# Side-chain requirements for a minibinder against a pentapeptide repeat protein

The target is a pentapeptide repeat-containing protein from Micromonosporaceae, possibly a single domain of it: MTYATGDLVELASLPYAKYLQPFTAELEIGEDYSEAHVDGAEFDGVQAGGIRFSESALTSVTFTGGNFDRVRLDDVYVSRCRWIGGSWGETSFLNVSVLDSVLAGVQSYGAQWRRVVLKDCKIDSLNLRGARLQDVEFRDCDLTEVDFSDATLVGVTFPGTAIRRARFAKATVKKLDFRTARELDVALGWESLRGAVIGGDQLAEAAPALAQTLGLVVR

The starting design is a minibinder of 66 residues: MTTDERIDALIAEKRALPGGLDPWSAEVFEALKVQVEAYKREGTLPAHRREWLADQLESLLERLRA

Predicted structure:
Amino acid sequence: MTYATGDLVELASLPYAKYLQPFTAELEIGEDYSEAHVDGAEFDGVQAGGIRFSESALTSVTFTGGNFDRVRLDDVYVSRCRWIGGSWGETSFLNVSVLDSVLAGVQSYGAQWRRVVLKDCKIDSLNLRGARLQDVEFRDCDLTEVDFSDATLVGVTFPGTAIRRARFAKATVKKLDFRTARELDVALGWESLRGAVIGGDQLAEAAPALAQTLGLVVR
Amino acid sequence: MTTDERIDALIAEKRALPGGLDPWSAEVFEALKVQVEAYKREGTLPAHRREWLADQLESLLERLRA
């Protein structure tokens, strides 16, 4: 299922919603879960690498620490979830909506995201080094210290999103347009954003950082 | 200084800061610290992920000093 940008669906309107079954079991490494509704769970220090959720919903779930490397989410609805630390490296997200959620201090090195929408999320210190993001929308989010270094970004947008202290060192970008972002603060890696689109007001605000990147001395 | 030594020094510096953190900064710090505690117990976190933790701890401390 393809999620429309700008108009996020409610859980009840998803084509698989009527098939969802409450899930209250433990997560087991490498297991596949489909048509699962995980609601209100708290996963503290859980080892669940390699699991897959498909056509599933996660609502009001908290992940504290733990190892979820190589998790796959295919057609998954996520709402009001919290990630506090934890390892989510080399994960694969396809057709995923993440709504009203919080991510703090999360390792997601080498993640692969395709057709992902994040809306109304607060994210601080997210490791996306080496990730591949294709057709990803950060809508109305607060992003602080998100690290896109060494990542490949194709068709990534930030409508209404505040971007603070982002890093893009050695990133490869295509179809990257910042003009709808609410704030744009690139702490590192402006030189890697060849071809990215910015607006005139964004250029004016970025001028000191651009001058610094070029080694200009401004007095 | 090794990455692990750098991480330890940054955690010690945070503990020495006067006053409490605002709730959000405290949550971010705990999210990073939980990962440090886990890898010290298990010894399995790759070097590049440990470097990222050090970088983020440093950035957080800089934000708190400002």

The site spans neighbouring strands and loops of the target. It runs from a nonpolar patch (Ile84, Val102, Ala104), bordered by Gly85, Gly86 and Gly105, to a more polar surface around Asp124, Ser125 and Glu145. The binder faces it with its second and third helices. All structures and binding effects described here come from computation, and none has been measured. Each candidate is made from the best design so far and compared with it.

## The centre of helix 2

The first substitution, Leu32→Asp, is predicted to diminish binding sharply. The binder's leucine only grazes target Gly105, yet with aspartate the complex cannot be modelled reliably. A likely reason is the cost of stripping water from a carboxylate that has no positive partner.

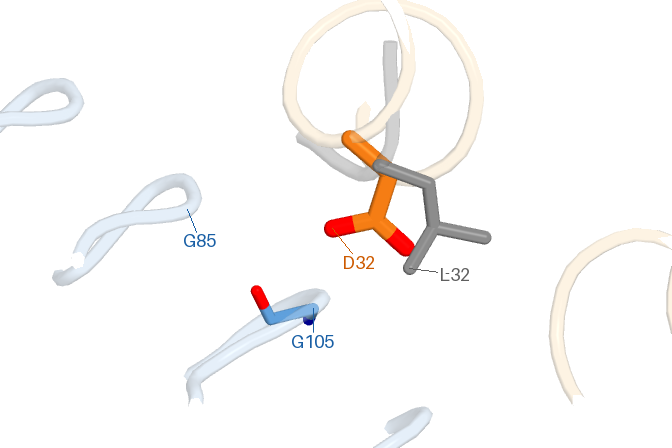
Leu32→Asp, overlaid on the earlier pose near target Gly85 and Gly105, with the old side chain gray, the new one orange and target residues blue. Dashes in these pictures mark polar contacts in a single prediction; the text follows the consensus of the predictions, so the two can differ.

One turn earlier, Val28→Arg also greatly diminishes predicted binding. Valine rests against target Asp124, with which arginine could in principle pair, but no dependable arrangement emerges. The long side chain probably lacks room.

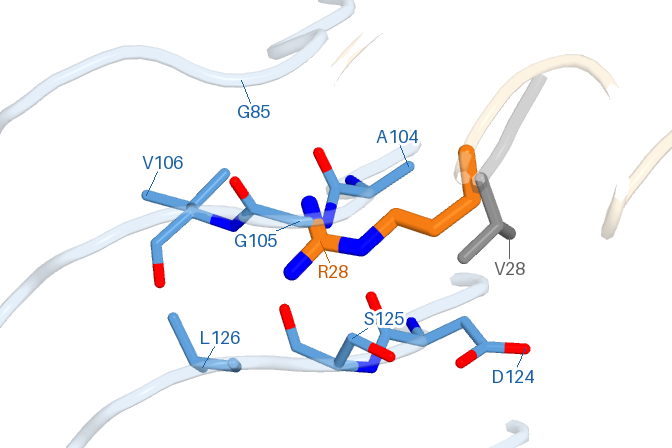
Val28→Arg on the earlier pose, near target Ala104, Gly105, Asp124 and Ser125.

Combining Val28→Lys with Gln56→Tyr in helix 3 is expected to diminish binding severely. The original residues meet target Asp124 and Ser125, respectively, while the placement of their replacements is uncertain. Neither substitution can be blamed alone, although lysine may share the difficulty of arginine.

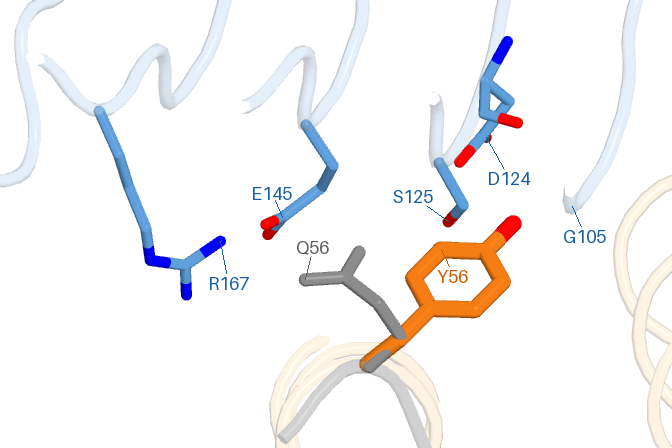
Gln56→Tyr on the earlier pose, near target Asp124, Ser125 and Glu145.

With Val28→Ser, predicted binding is again much diminished. Serine forms a hydrogen bond to target Asp124, while binder Trp24 loses its own bond to that residue. Excess size cannot explain this result, so the three replacements together suggest that position 28 needs a side chain both compact and nonpolar.

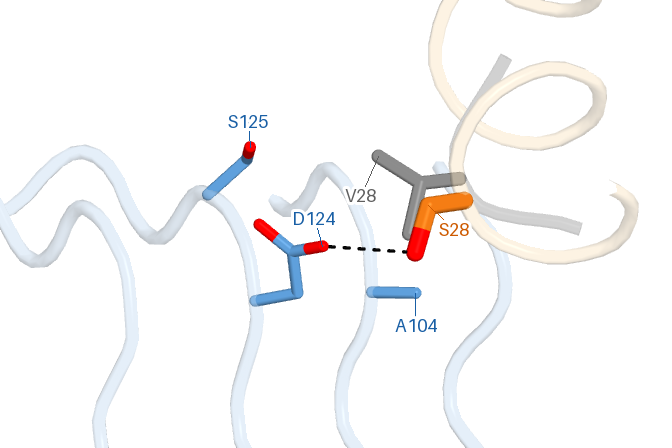
Val28→Ser beside target Ala104, Asp124 and Ser125.

## The loops around target Gly105 and Tyr109

In helix 3, His48→Trp leaves predicted binding about the same. Both rings lie against target Tyr109, and the larger indole also reaches Arg129. Gains elsewhere may be offset by losses: binder Arg49, for example, acquires a hydrogen bond to target Tyr109 but gives up Asp69 and Ser87. The starting design remains the best so far.

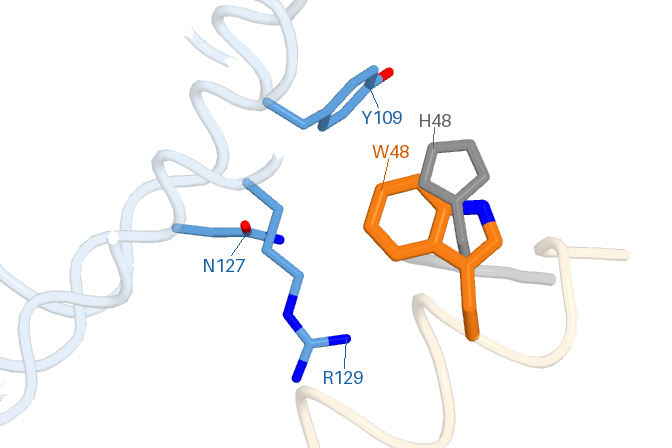
His48→Trp with target Tyr109, Asn127 and Arg129.

Gln35→Asn, in helix 2, is predicted to boost binding. Glutamine hydrogen-bonds to target Gln107 and the backbone of Gly105. Asparagine, one methylene shorter, settles against Gly85 and bonds to the backbones of both Gly86 and Gly105. Glycines leave their backbone accessible, and the shorter amide seems to fit it better. Although binder Asp55 loses its salt bridge to target Arg129, Asn35 is carried forward.

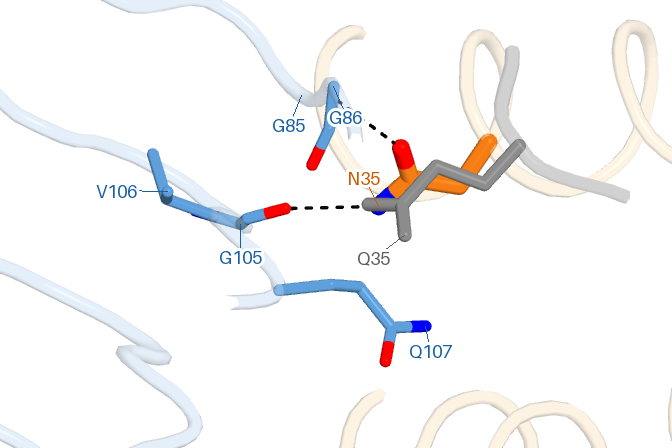
Gln35→Asn among target Gly85, Gly86, Gly105 and Gln107.

Ala31→Gly boosts predicted binding further and is also kept. Alanine presses on target Ile84 and Ala104, whereas glycine only skims them and the adjacent glycines. Other binder residues gain contacts: Trp24 with target Ala104, Glu30 with Ile84, and Leu32 with Gly105. Glycine usually destabilizes a helix, but removing the methyl group may let this one sit closer, outweighing contacts lost by binder His48 and Arg49.

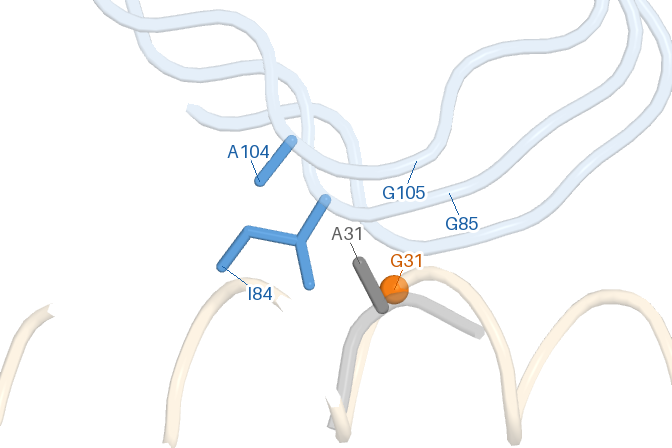
Ala31→Gly opposite target Ile84, Gly85, Ala104 and Gly105.

## The surface around target Asp124 and Glu145

Together, Leu45→Met and Gln56→Met make little difference to predicted binding and are not retained. Binder position 45, in a loop, goes from no stable contact to a glancing one with target Gln107. Met56 gives up glutamine's hydrogen bond to target Ser125, still lies against Ser125 and Glu145, and reaches Arg167.

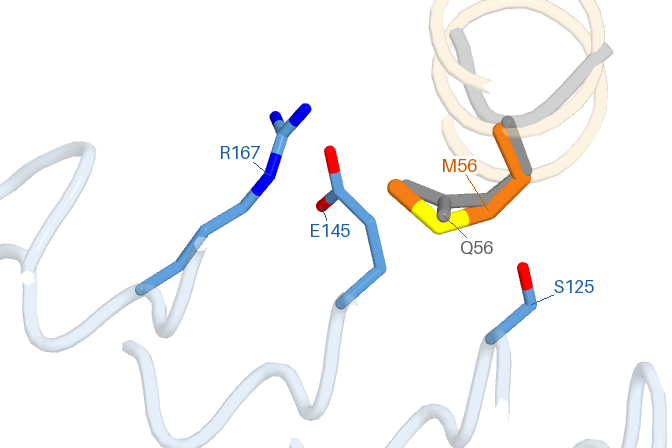
Gln56→Met in the paired candidate, with target Ser125, Glu145 and Arg167.

On its own, Gln56→Met is likewise predicted to be neutral. The hydrogen bond to target Ser125 again disappears, while binder Ser59 and Arg63 gain close contact with target Glu145 and Thr144, respectively. Added packing plausibly balances the lost bond, and the best design so far keeps its glutamine.

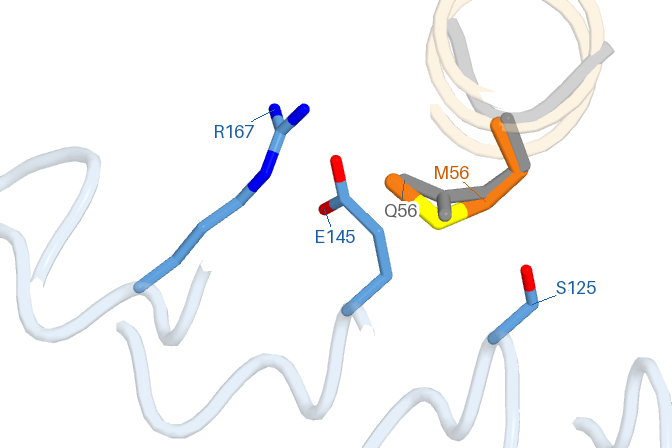
Gln56→Met alone, with target Ser125, Glu145 and Arg167.

Predicted binding hardly changes with Trp24→Phe in helix 2, which is set aside. Phenylalanine covers target Val102, Lys122 and Asp124 as tryptophan does, missing only Ala104. A smaller aromatic ring apparently supplies most of the useful surface.

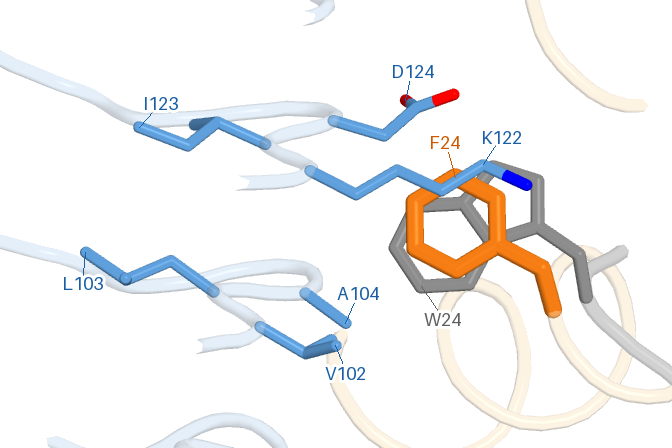
Trp24→Phe against target Val102, Ala104, Lys122 and Asp124.

Near the end of helix 3, Arg63→Val is predicted to diminish binding. Arginine forms a salt bridge with target Asp124, whereas the short, uncharged valine makes no lasting contact. The bridge appears to be worth more than any repulsion from nearby target Arg165, and Arg63 stays.

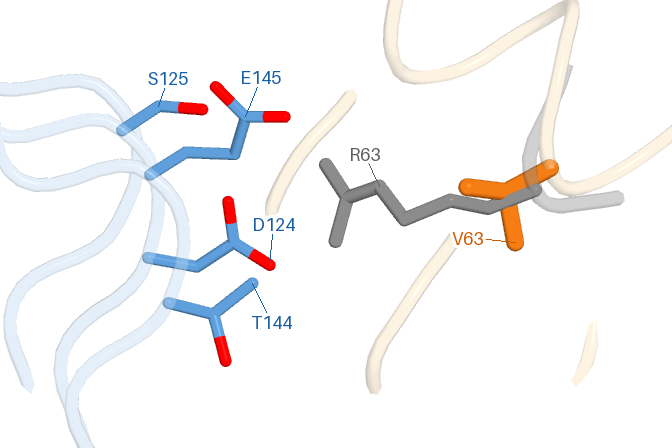
Arg63→Val near target Asp124, Thr144 and Glu145.

Pairing Lys14→Ile in helix 1 with Gln56→Met is predicted to boost binding, and both enter the best design so far. Neither residue at position 14 engages the target consistently, and Met56 again rests on target Ser125 and Glu145. Target Arg165 now gains a hydrogen bond from binder Ser59 and a salt bridge from binder Glu62. Since Met56 alone is neutral, Ile14 seems to contribute, but it is not tested separately and its contacts do not explain how.

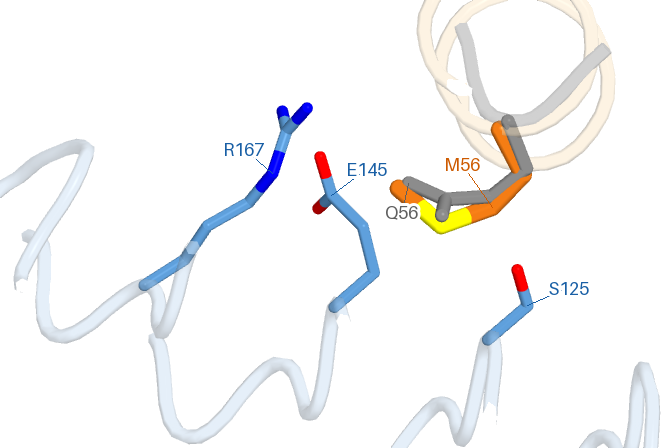
Gln56→Met in the candidate also carrying Lys14→Ile, with target Ser125, Glu145 and Arg167.

## The regions around target Ile84 and Tyr109

Glu27→Met, in helix 2, has no appreciable effect on predicted binding and is not adopted. Glutamate forms a salt bridge with target Arg82 and touches Ile84. Methionine keeps Ile84 and trades the bridge for nonpolar contact with Ala104, apparently an even exchange.

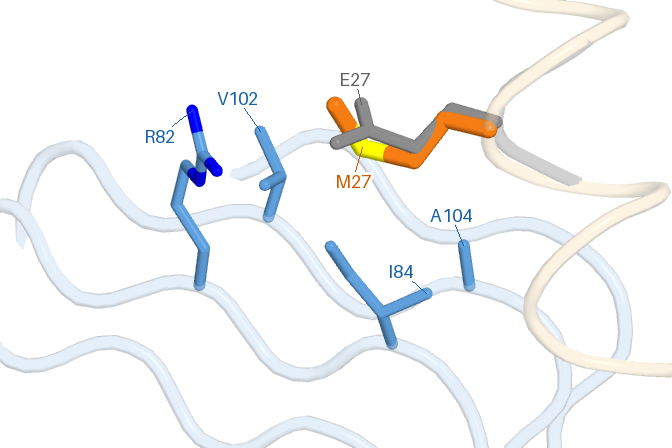
Glu27→Met near target Arg82, Ile84 and Ala104.

The charge reversal Arg49→Glu in helix 3 also leaves predicted binding essentially unchanged. In the best design so far, arginine lies along target Tyr109 and hydrogen-bonds to it. Glutamate stays against that ring but bonds to target Asn127. These neutral polar partners can evidently accommodate either charge, and Arg49 remains.

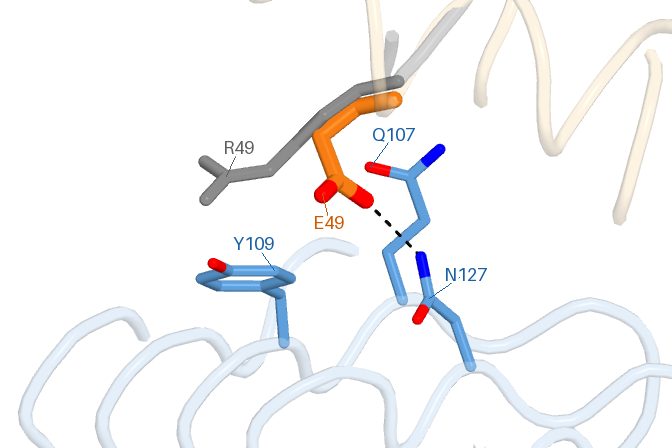
Arg49→Glu with target Gln107, Tyr109 and Asn127.

Back in helix 2, Gly31→Asp is predicted to diminish binding drastically. Glycine lies lightly over target Ile84, Gly85, Ala104 and Gly105, and with aspartate no credible bound arrangement is found. Where even alanine is less favored than glycine, a larger, charged group probably meets both crowding and a loss of hydration.

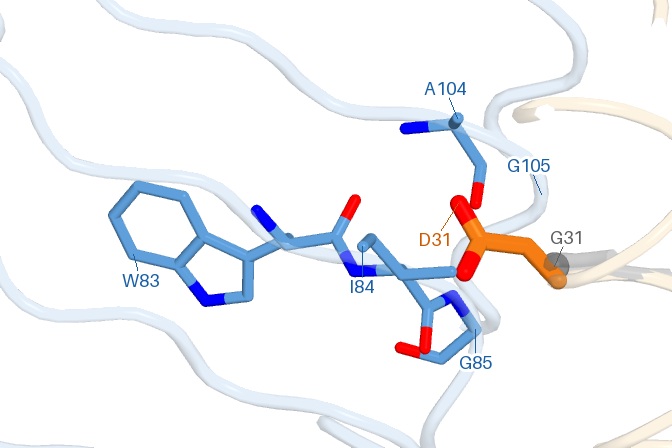
Gly31→Asp on the earlier pose, opposite target Ile84, Gly85, Ala104 and Gly105.

A candidate with Glu27→Leu is expected to bind about as well as the best design so far, and does not replace it. Like methionine, leucine loses the bridge to target Arg82 and contacts Ile84 and Ala104, again suggesting that nonpolar packing can stand in for the charge pair.

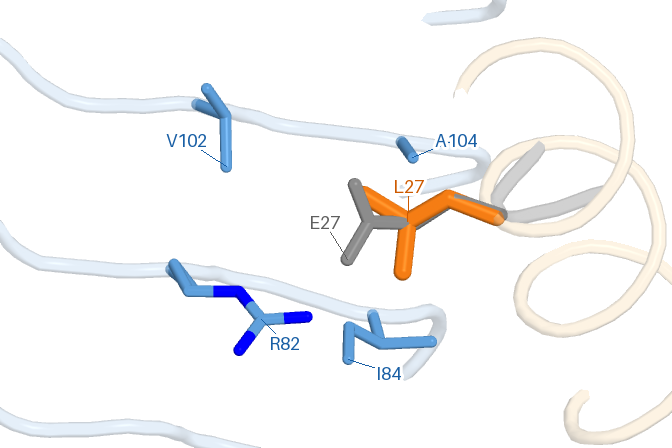
Glu27→Leu near target Arg82, Ile84 and Ala104.

Shortening the same side chain, Glu27→Asp, neither boosts nor diminishes predicted binding noticeably. Aspartate preserves both the salt bridge to target Arg82 and the contact with Ile84, so exact reach seems unimportant here. Glu27 is retained.

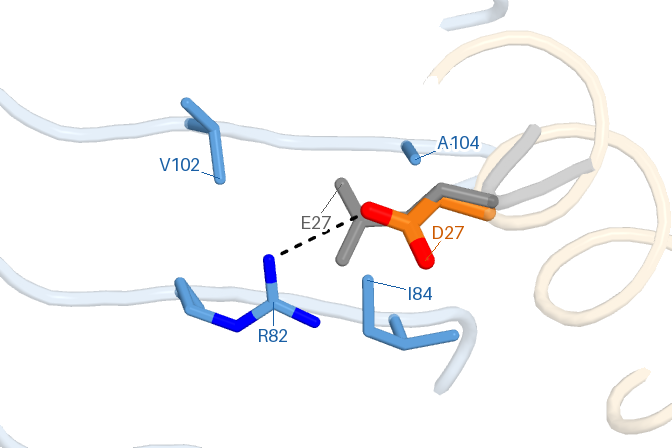
Glu27→Asp near target Arg82, Ile84 and Ala104.

## The interface as a whole

The best design overall carries Lys14→Ile, Ala31→Gly, Gln35→Asn and Gln56→Met. Its interface is modelled with confidence, and it is predicted to bind far better than the starting design.

Its sequence is: MTTDERIDALIAEIRALPGGLDPWSAEVFEGLKVNVEAYKREGTLPAHRREWLADMLESLLERLRA

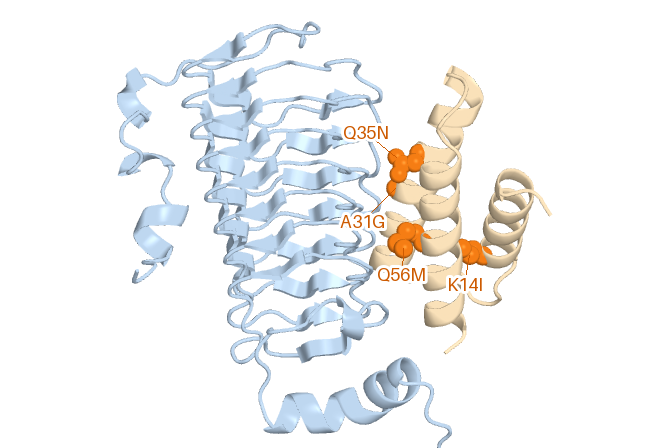
The final complex, with the target pale blue, the binder pale orange and side chains that differ from the start as orange spheres.

The predictions favor a binder whose second helix lies close against the target's nonpolar patch and glycine loops. That means glycine at binder position 31, a compact nonpolar valine at 28, leucine at 32, and asparagine at 35 to bond with the exposed target backbone. Either tryptophan or phenylalanine serves at 24.

Along helix 3, the favored design keeps Arg63 paired with target Asp124 and combines Met56 with Ile14 in helix 1. Binder Trp52 spreads across target Gln107, Ser125, Leu126, Asn127 and Arg129, while binder Ser59 and Glu62 engage target Arg165, although these three positions are not varied. Binder positions 27, 48 and 49 tolerate the alternatives tried.

The predictions argue against aspartate at 31 or 32, a long charged or small polar residue at 28, and giving up the salt bridge at 63.